# Editing a nanobody against a DUF5615 domain-containing protein

The target is a DUF5615 domain-containing protein: MKLLLDENLSPTLSRFLIEDGHDVVHVRDRGLASATDDVVLALAAAEGRVLISADTDFGTLLARSGASEPSVVLIRRAGGRRASLQARLLIANLPVVQDELAEGAVVVLGEKTIRIRQLPI

The starting nanobody, numbered sequentially along its chain: EVQLLESGGGEVQPGGSLRLSCAASGFTLSDDVMSWYRQAPGKQREWVSHINRKGRIGYAESVKGRFTISRDNAKNTLYLQMSSLRAEDTAVYYCARIDKSTEDGEIVWGQGTLVTVKP

Backbone model:
Amino acid sequence: MKLLLDENLSPTLSRFLIEDGHDVVHVRDRGLASATDDVVLALAAAEGRVLISADTDFGTLLARSGASEPSVVLIRRAGGRRASLQARLLIANLPVVQDELAEGAVVVLGEKTIRIRQLPI
Amino acid sequence: EVQLLESGGGEVQPGGSLRLSCAASGFTLSDDVMSWYRQAPGKQREWVSHINRKGRIGYAESVKGRFTISRDNAKNTLYLQMSSLRAEDTAVYYCARIDKSTEDGEIVWGQGTLVTVKP
């Protein structure tokens, strides 16, 4: 998948996802480490990337705008903050929701939960 | 009251075939993303295949061309046809429901059915 990782996720997570065969960009790779959430959403949409973040504010922004893109994956408290544990969660579960993410969705991943909301929300 | 009941596991020789079934109750199977996962001893549970509400199907690379997911909406049942089985396919296979329609997002798992491919 084409992925954009938000600043609240480690560049180490990028390495794990690249090794799993994803096309991964971290916001630092675009010089946008301090960018506002609106700028990050716009980047993901412009590059056709699914945004991955631990920040639930992206869902609120998409709800307020009524946008149908980009798709967003929110990681909730899964395995604490270790990049290897976050990678395991994503590698295990991104495939099962890949079609929804391609069509426009917000997906919230927890250790025992997958919540899918079709955009616009 | 939502339940998933897997069946069809067993022992099989390499190159053999099995058909797994997952009977769903308490919901309409075609309204959700339905999936098969598997877990080999000492390994993390891994995605095998899914079918979404629109009938779009995905397969893990390790099973492409050998496994076929399908559903029978009249029987509210999910299937996994497995062929050309290999020793590395030995695992407990789980049916999973990913509920789009509820706010809690809980994954519903069946109890699992064991598939053993003999050496």

Every structure and binding effect described here is a computed prediction, not a measurement.

## CDR2 and the CDR3 backbone

The first step edits the nanobody's Asn52 to Arg and Lys54 to Glu in CDR2, and Gly105 to Pro and Ile107 to Asp in CDR3. The result is far inferior by the score, so the starting design remains the template, the best design so far.

Originally, Asn52 hydrogen-bonds to target Glu100 and Lys54 forms a salt bridge with target Glu103, while Gly105 and Ile107 pair backbones with target Ile114 and Lys112. The variant cannot be placed reliably, perhaps because Glu54 faces another acid and proline lacks a backbone NH.

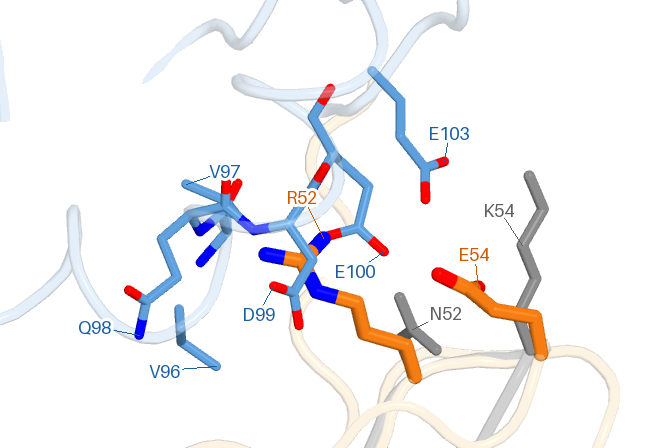
Asn52 to Arg and Lys54 to Glu on the template's pose, with old side chains gray, new ones orange and target residues, including Glu100 and Glu103, blue. Throughout, dashed lines are the polar contacts of just the one model drawn; the text goes by what most predictions agree on, which may be fewer bonds.

Next come Ser35 to Tyr in CDR1, Lys54 to Asn, Glu103 to Val and Gly105 to Asp, together far inferior by the score. No dependable pose emerges. Asn54 lacks the charge for a salt bridge, and tyrosine may crowd target Val96, which serine only grazes.

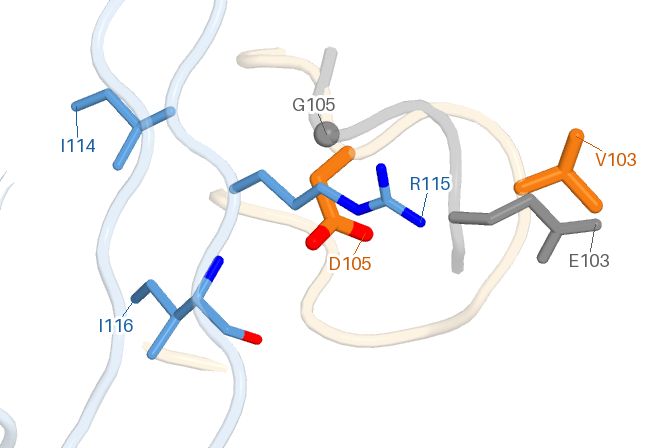
Gly105 to Asp and Glu103 to Val, overlaid near target Ile114, Arg115 and Ile116.

Leu29 to Ile, Glu103 to Arg and Asp104 to Glu give a design that is superior by the score and becomes the template. Where the binder's Glu103 only brushes target Arg115, Arg103 makes a backbone hydrogen bond to it. Glu104 lightly touches target Thr113 and now Arg115, while CDR1 position 29 has no lasting contact either way. The new bond may explain the gain, though no edit is tested alone.

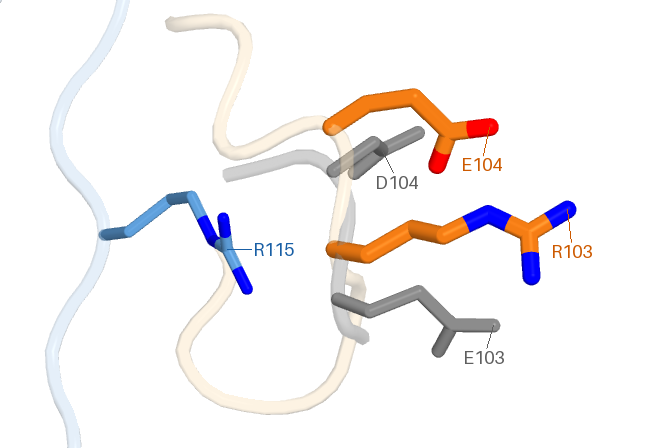
Glu103 to Arg and Asp104 to Glu beside target Arg115.

## Around the hydrophobic patch

With Ile98 to Trp, Asp99 to Ile and Arg103 to Asp, all in CDR3, the design is far inferior by the score. The template's Ile98 rests against target Val96 and Ile114, a hydrophobic patch spanning a helix and a strand. The variant has no trustworthy pose; tryptophan may be too large here.

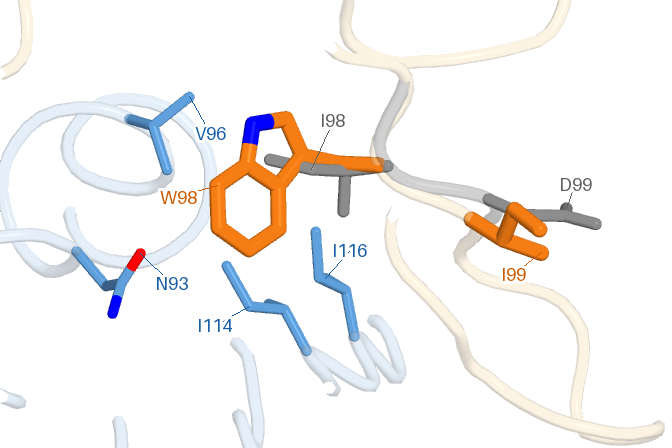
Ile98 to Trp and Asp99 to Ile, overlaid near target Val96, Ile114 and Ile116.

The next step combines Val33 to Tyr, Lys54 to Arg, Asp99 to Arg and Glu106 to Tyr. By the score it is far inferior, and its placement is uncertain. Arginine preserves the charge that Lys54 offers target Glu103, and the other three positions barely reach the target, so the old contacts give no clear explanation.

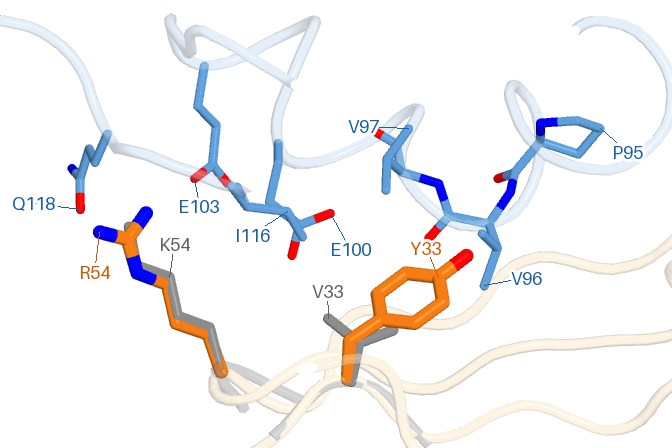
Val33 to Tyr and Lys54 to Arg, overlaid near target Val96, Glu100 and Glu103.

Ile29 to Leu, Arg103 to Glu and Glu104 to Asp restore the starting residues, alongside Ile98 to Leu. This proves far inferior by the score, with no reliable pose. Undoing the earlier gain probably contributes, and leucine's different branching may disturb packing against target Val96 and Ile114 in this version of the loop.

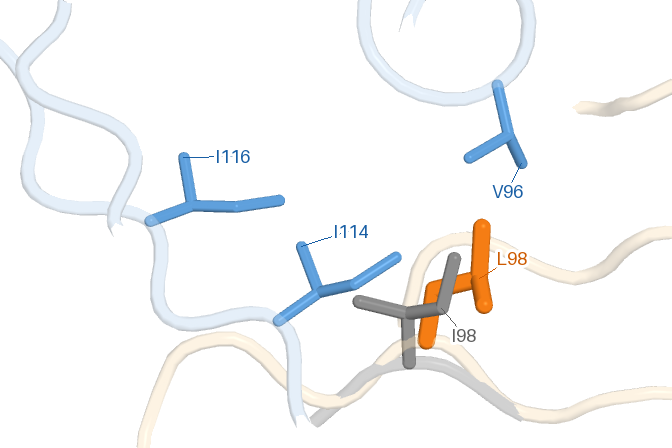
Ile98 to Leu, overlaid near target Val96, Ile114 and Ile116.

Arg56 to Gly, Glu106 to Asp and Ile107 to Trp yield a far inferior design by the score. Its pose is unresolved. Glycine removes the CDR2 side chain that lies against target Asp99 and pairs with target Glu103, while tryptophan may not fit where Ile107 meets the target strand.

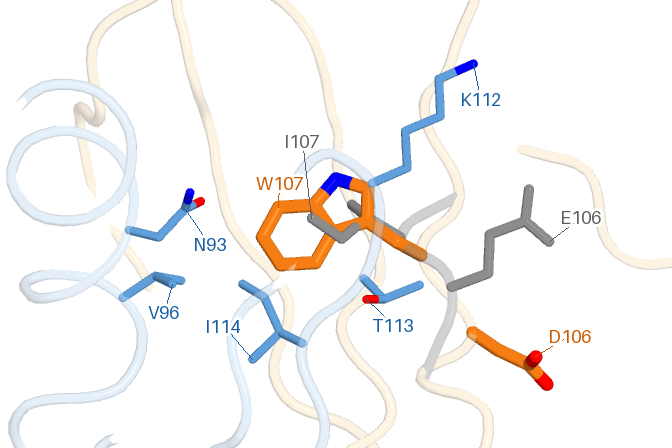
Ile107 to Trp and Glu106 to Asp, overlaid near target Lys112, Thr113 and Ile114.

Another step makes Arg56 to Ser, Ile98 to Leu, Arg103 to Glu and Gly105 to Ala. It is far inferior by the score and finds no convincing placement. Serine cannot keep Arg56's salt bridge, and alanine may restrict the backbone shape that lets Gly105 pair with target Ile114.

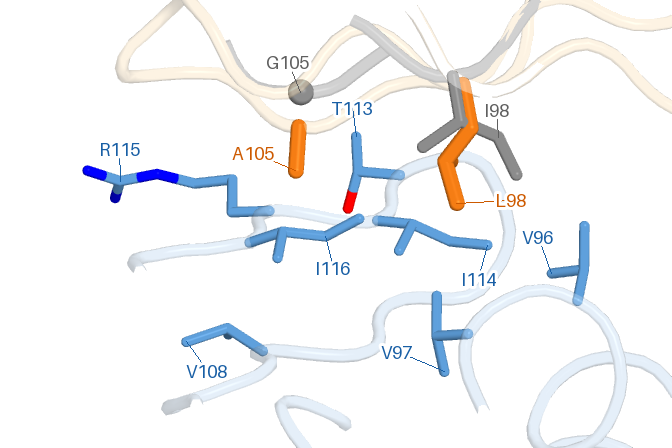
Gly105 to Ala and Ile98 to Leu, overlaid near target Val96, Ile114 and Ile116.

Ile98 to Leu, Lys100 to Met, Thr102 to Gly and Glu106 to Val come next. The design is far superior by the score, and all four edits enter the template.

Met100 lies against target Ile116 as lysine did, but brings no charge to that nonpolar surface. Leu98 trades close packing for light touches across the patch. Gly102 gives up a faint contact with target Arg115, and position 106 now skims target Ile114 and Arg115 instead of Lys112 and Thr113.

The pose also shifts. Gly105 now pairs backbones with target Ile116, Ile107 does so with target Ile114, and Glu104 forms a salt bridge with target Arg115. Framework residues Tyr37 and Trp47 gain packing against target Val96 and Ala92, respectively. In exchange, His50 loses target Val96 and Asp99, Gln44 loses a hydrogen bond to target Arg88, and Arg45 approaches the like-charged target Lys112. A less polar, more flexible CDR3 may allow a better overall fit, but the credit belongs to the group.

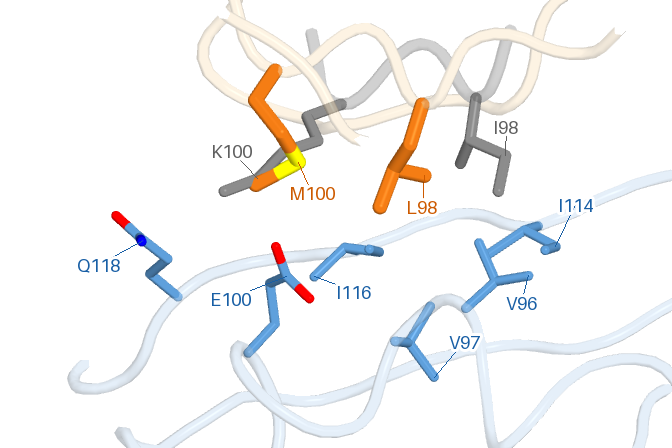
Ile98 to Leu and Lys100 to Met beside target Val96, Ile114 and Ile116.

## The target strand and the neighboring helix

On this template, Ser35 to Glu, Glu104 to Ser and Ile107 to Val are far inferior by the score. No firm pose is predicted. Glu104 lies along target Arg115 and Arg117, and serine has neither its reach nor its charge. Glu35 may also push an acid toward the nonpolar target Val96.

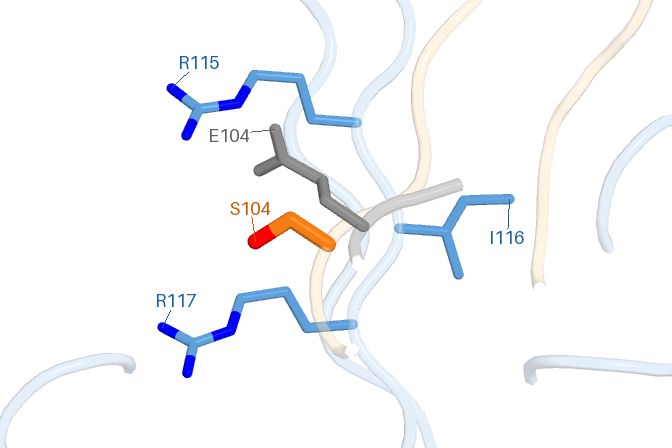
Glu104 to Ser beside target Arg115, Ile116 and Arg117.

Editing Val33 to Tyr, His50 to Phe and Leu98 to His leaves the design far inferior by the score, without a credible pose. In the template, His50 rests on target Pro95, while Val33 and Leu98 graze target Val96. Tyrosine may crowd this helix, and polar His98 may suit the hydrophobic patch poorly.

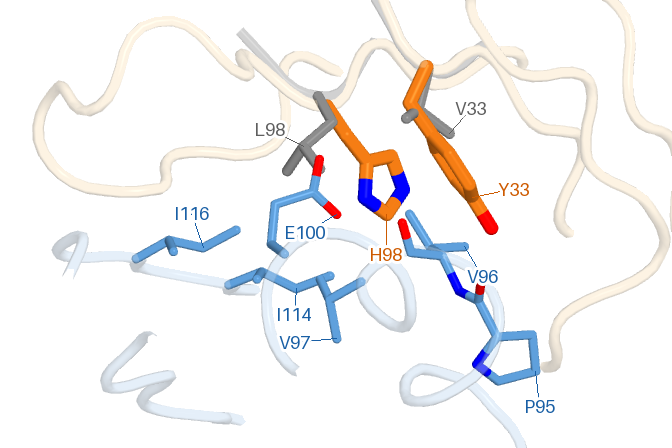
Leu98 to His and Val33 to Tyr, overlaid near target Val96, Glu100 and Ile114.

Leu98 to Ala, Glu104 to Phe, Gly105 to Ala and Ile107 to Val follow. By the score, the combination is far inferior, and its position is in doubt. Phenylalanine cannot form the salt bridge to target Arg115, and smaller side chains at 98 and 107 probably cover less of target Ile114.

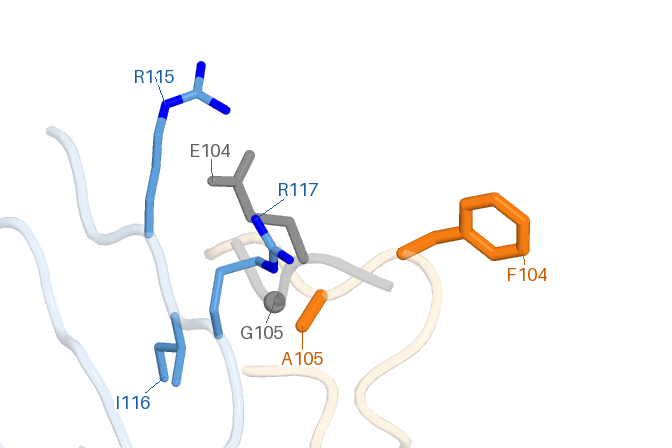
Glu104 to Phe and Gly105 to Ala, overlaid near target Arg115, Ile116 and Arg117.

A design with Asn52 to Arg, Glu104 to His, Val106 to Ala and Ile107 to Tyr is far inferior by the score. It has no well-defined pose. The edits replace Asn52, now hydrogen-bonded to target Asp99, and remove the acid facing target Arg115. Tyrosine may also be too bulky against target Thr113 and Ile114.

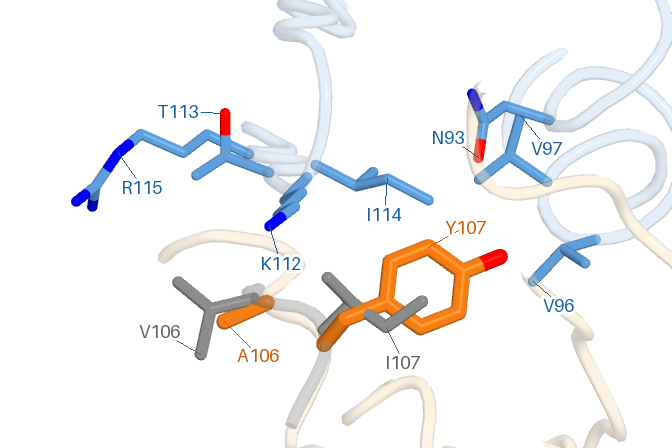
Ile107 to Tyr and Val106 to Ala, overlaid near target Thr113, Ile114 and Arg115.

Ile29 to Leu, Met100 to Lys, Arg103 to Glu and Glu104 to Asp bring back four starting residues. The outcome is far inferior by the score, with no secure placement. Lysine returns a charge to the position facing target Ile116, and the shorter aspartate may reach target Arg115 less easily. Evidently Leu98, Gly102 and Val106 are not enough by themselves.

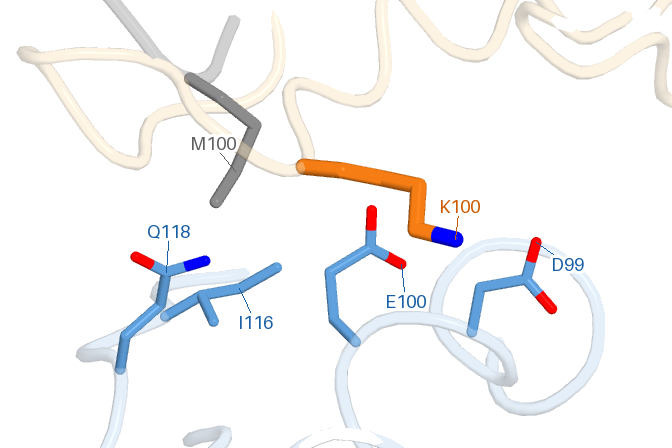
Met100 to Lys, overlaid near target Glu100, Ile116 and Gln118.

Three adjacent edits, Arg103 to Leu, Glu104 to Ser and Gly105 to Arg, are far inferior by the score. The pose is unreliable. Arg103 makes only glancing contact in the template, so likelier causes are the lost acid at 104 and a large positive side chain at 105, near target Arg115 and Arg117.

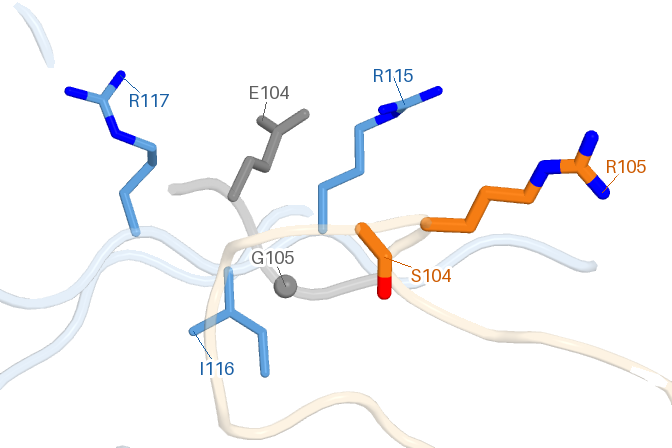
Glu104 to Ser and Gly105 to Arg, overlaid near target Arg115, Ile116 and Arg117.

Asn52 to Gly, Arg103 to Tyr and Ile107 to Leu produce a design far inferior by the score, although it keeps a defined pose. Tyr103 packs against and hydrogen-bonds to target Arg117, and Val33 settles onto target Val96. However, Gly52 loses the bond to target Asp99, and Tyr37 loses its bond to the backbone of target Ala92. Leu107 keeps its hold on target Ile114 but no longer packs against Thr113. These losses appear to outweigh the gains.

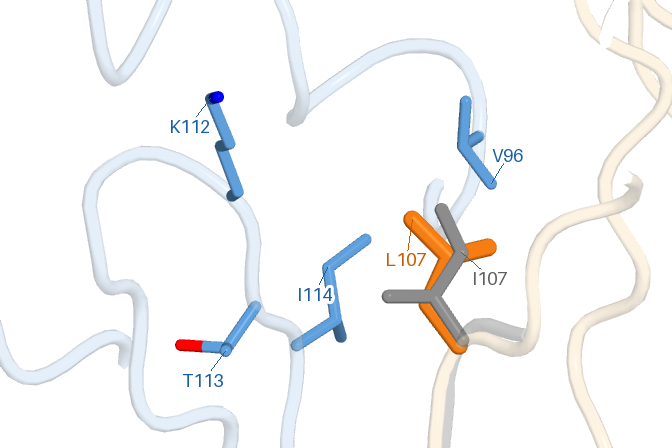
Ile107 to Leu beside target Val96, Lys112, Thr113 and Ile114.

## The whole interface

The best design overall, far superior to the start by the score, is: EVQLLESGGGEVQPGGSLRLSCAASGFTISDDVMSWYRQAPGKQREWVSHINRKGRIGYAESVKGRFTISRDNAKNTLYLQMSSLRAEDTAVYYCARLDMSGREGVIVWGQGTLVTVKP

It carries Leu29 to Ile, Ile98 to Leu, Lys100 to Met, Thr102 to Gly, Glu103 to Arg, Asp104 to Glu and Glu106 to Val, and its interface is predicted with confidence.

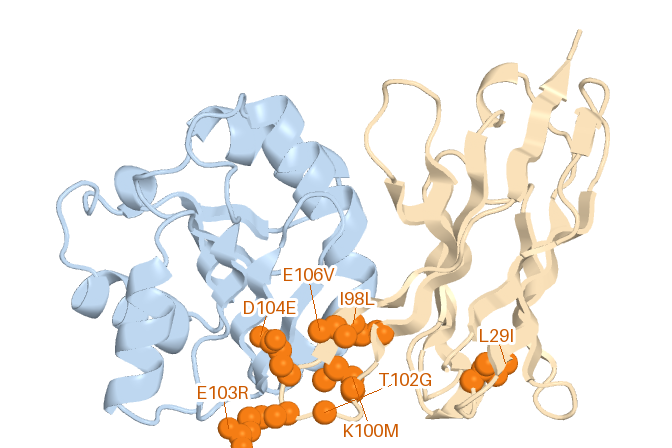
The final complex, with the target pale blue, the binder pale orange and side chains that differ from the start as orange spheres.

The predictions favor a CDR3 that pairs with the target strand through Gly105 and Ile107. They favor nonpolar Met100 against target Ile116, and a long acidic side chain, Glu104, along target Arg115 and Arg117. Aromatic Tyr37, Trp47 and His50 cover the target's helical surface from Ala92 to Val96, while polar Asn52 and positive Arg56 engage target Asp99. Framework Gln44 and Trp109 meet target Arg88 and Lys112.

Because edits come in groups, individual preferences remain inferences. Still, the predictions favor avoiding aromatic bulk at binder positions 33, 98 and 107, any replacement of Gly105, loss of the acid at 104, and removal of CDR2's polar contacts.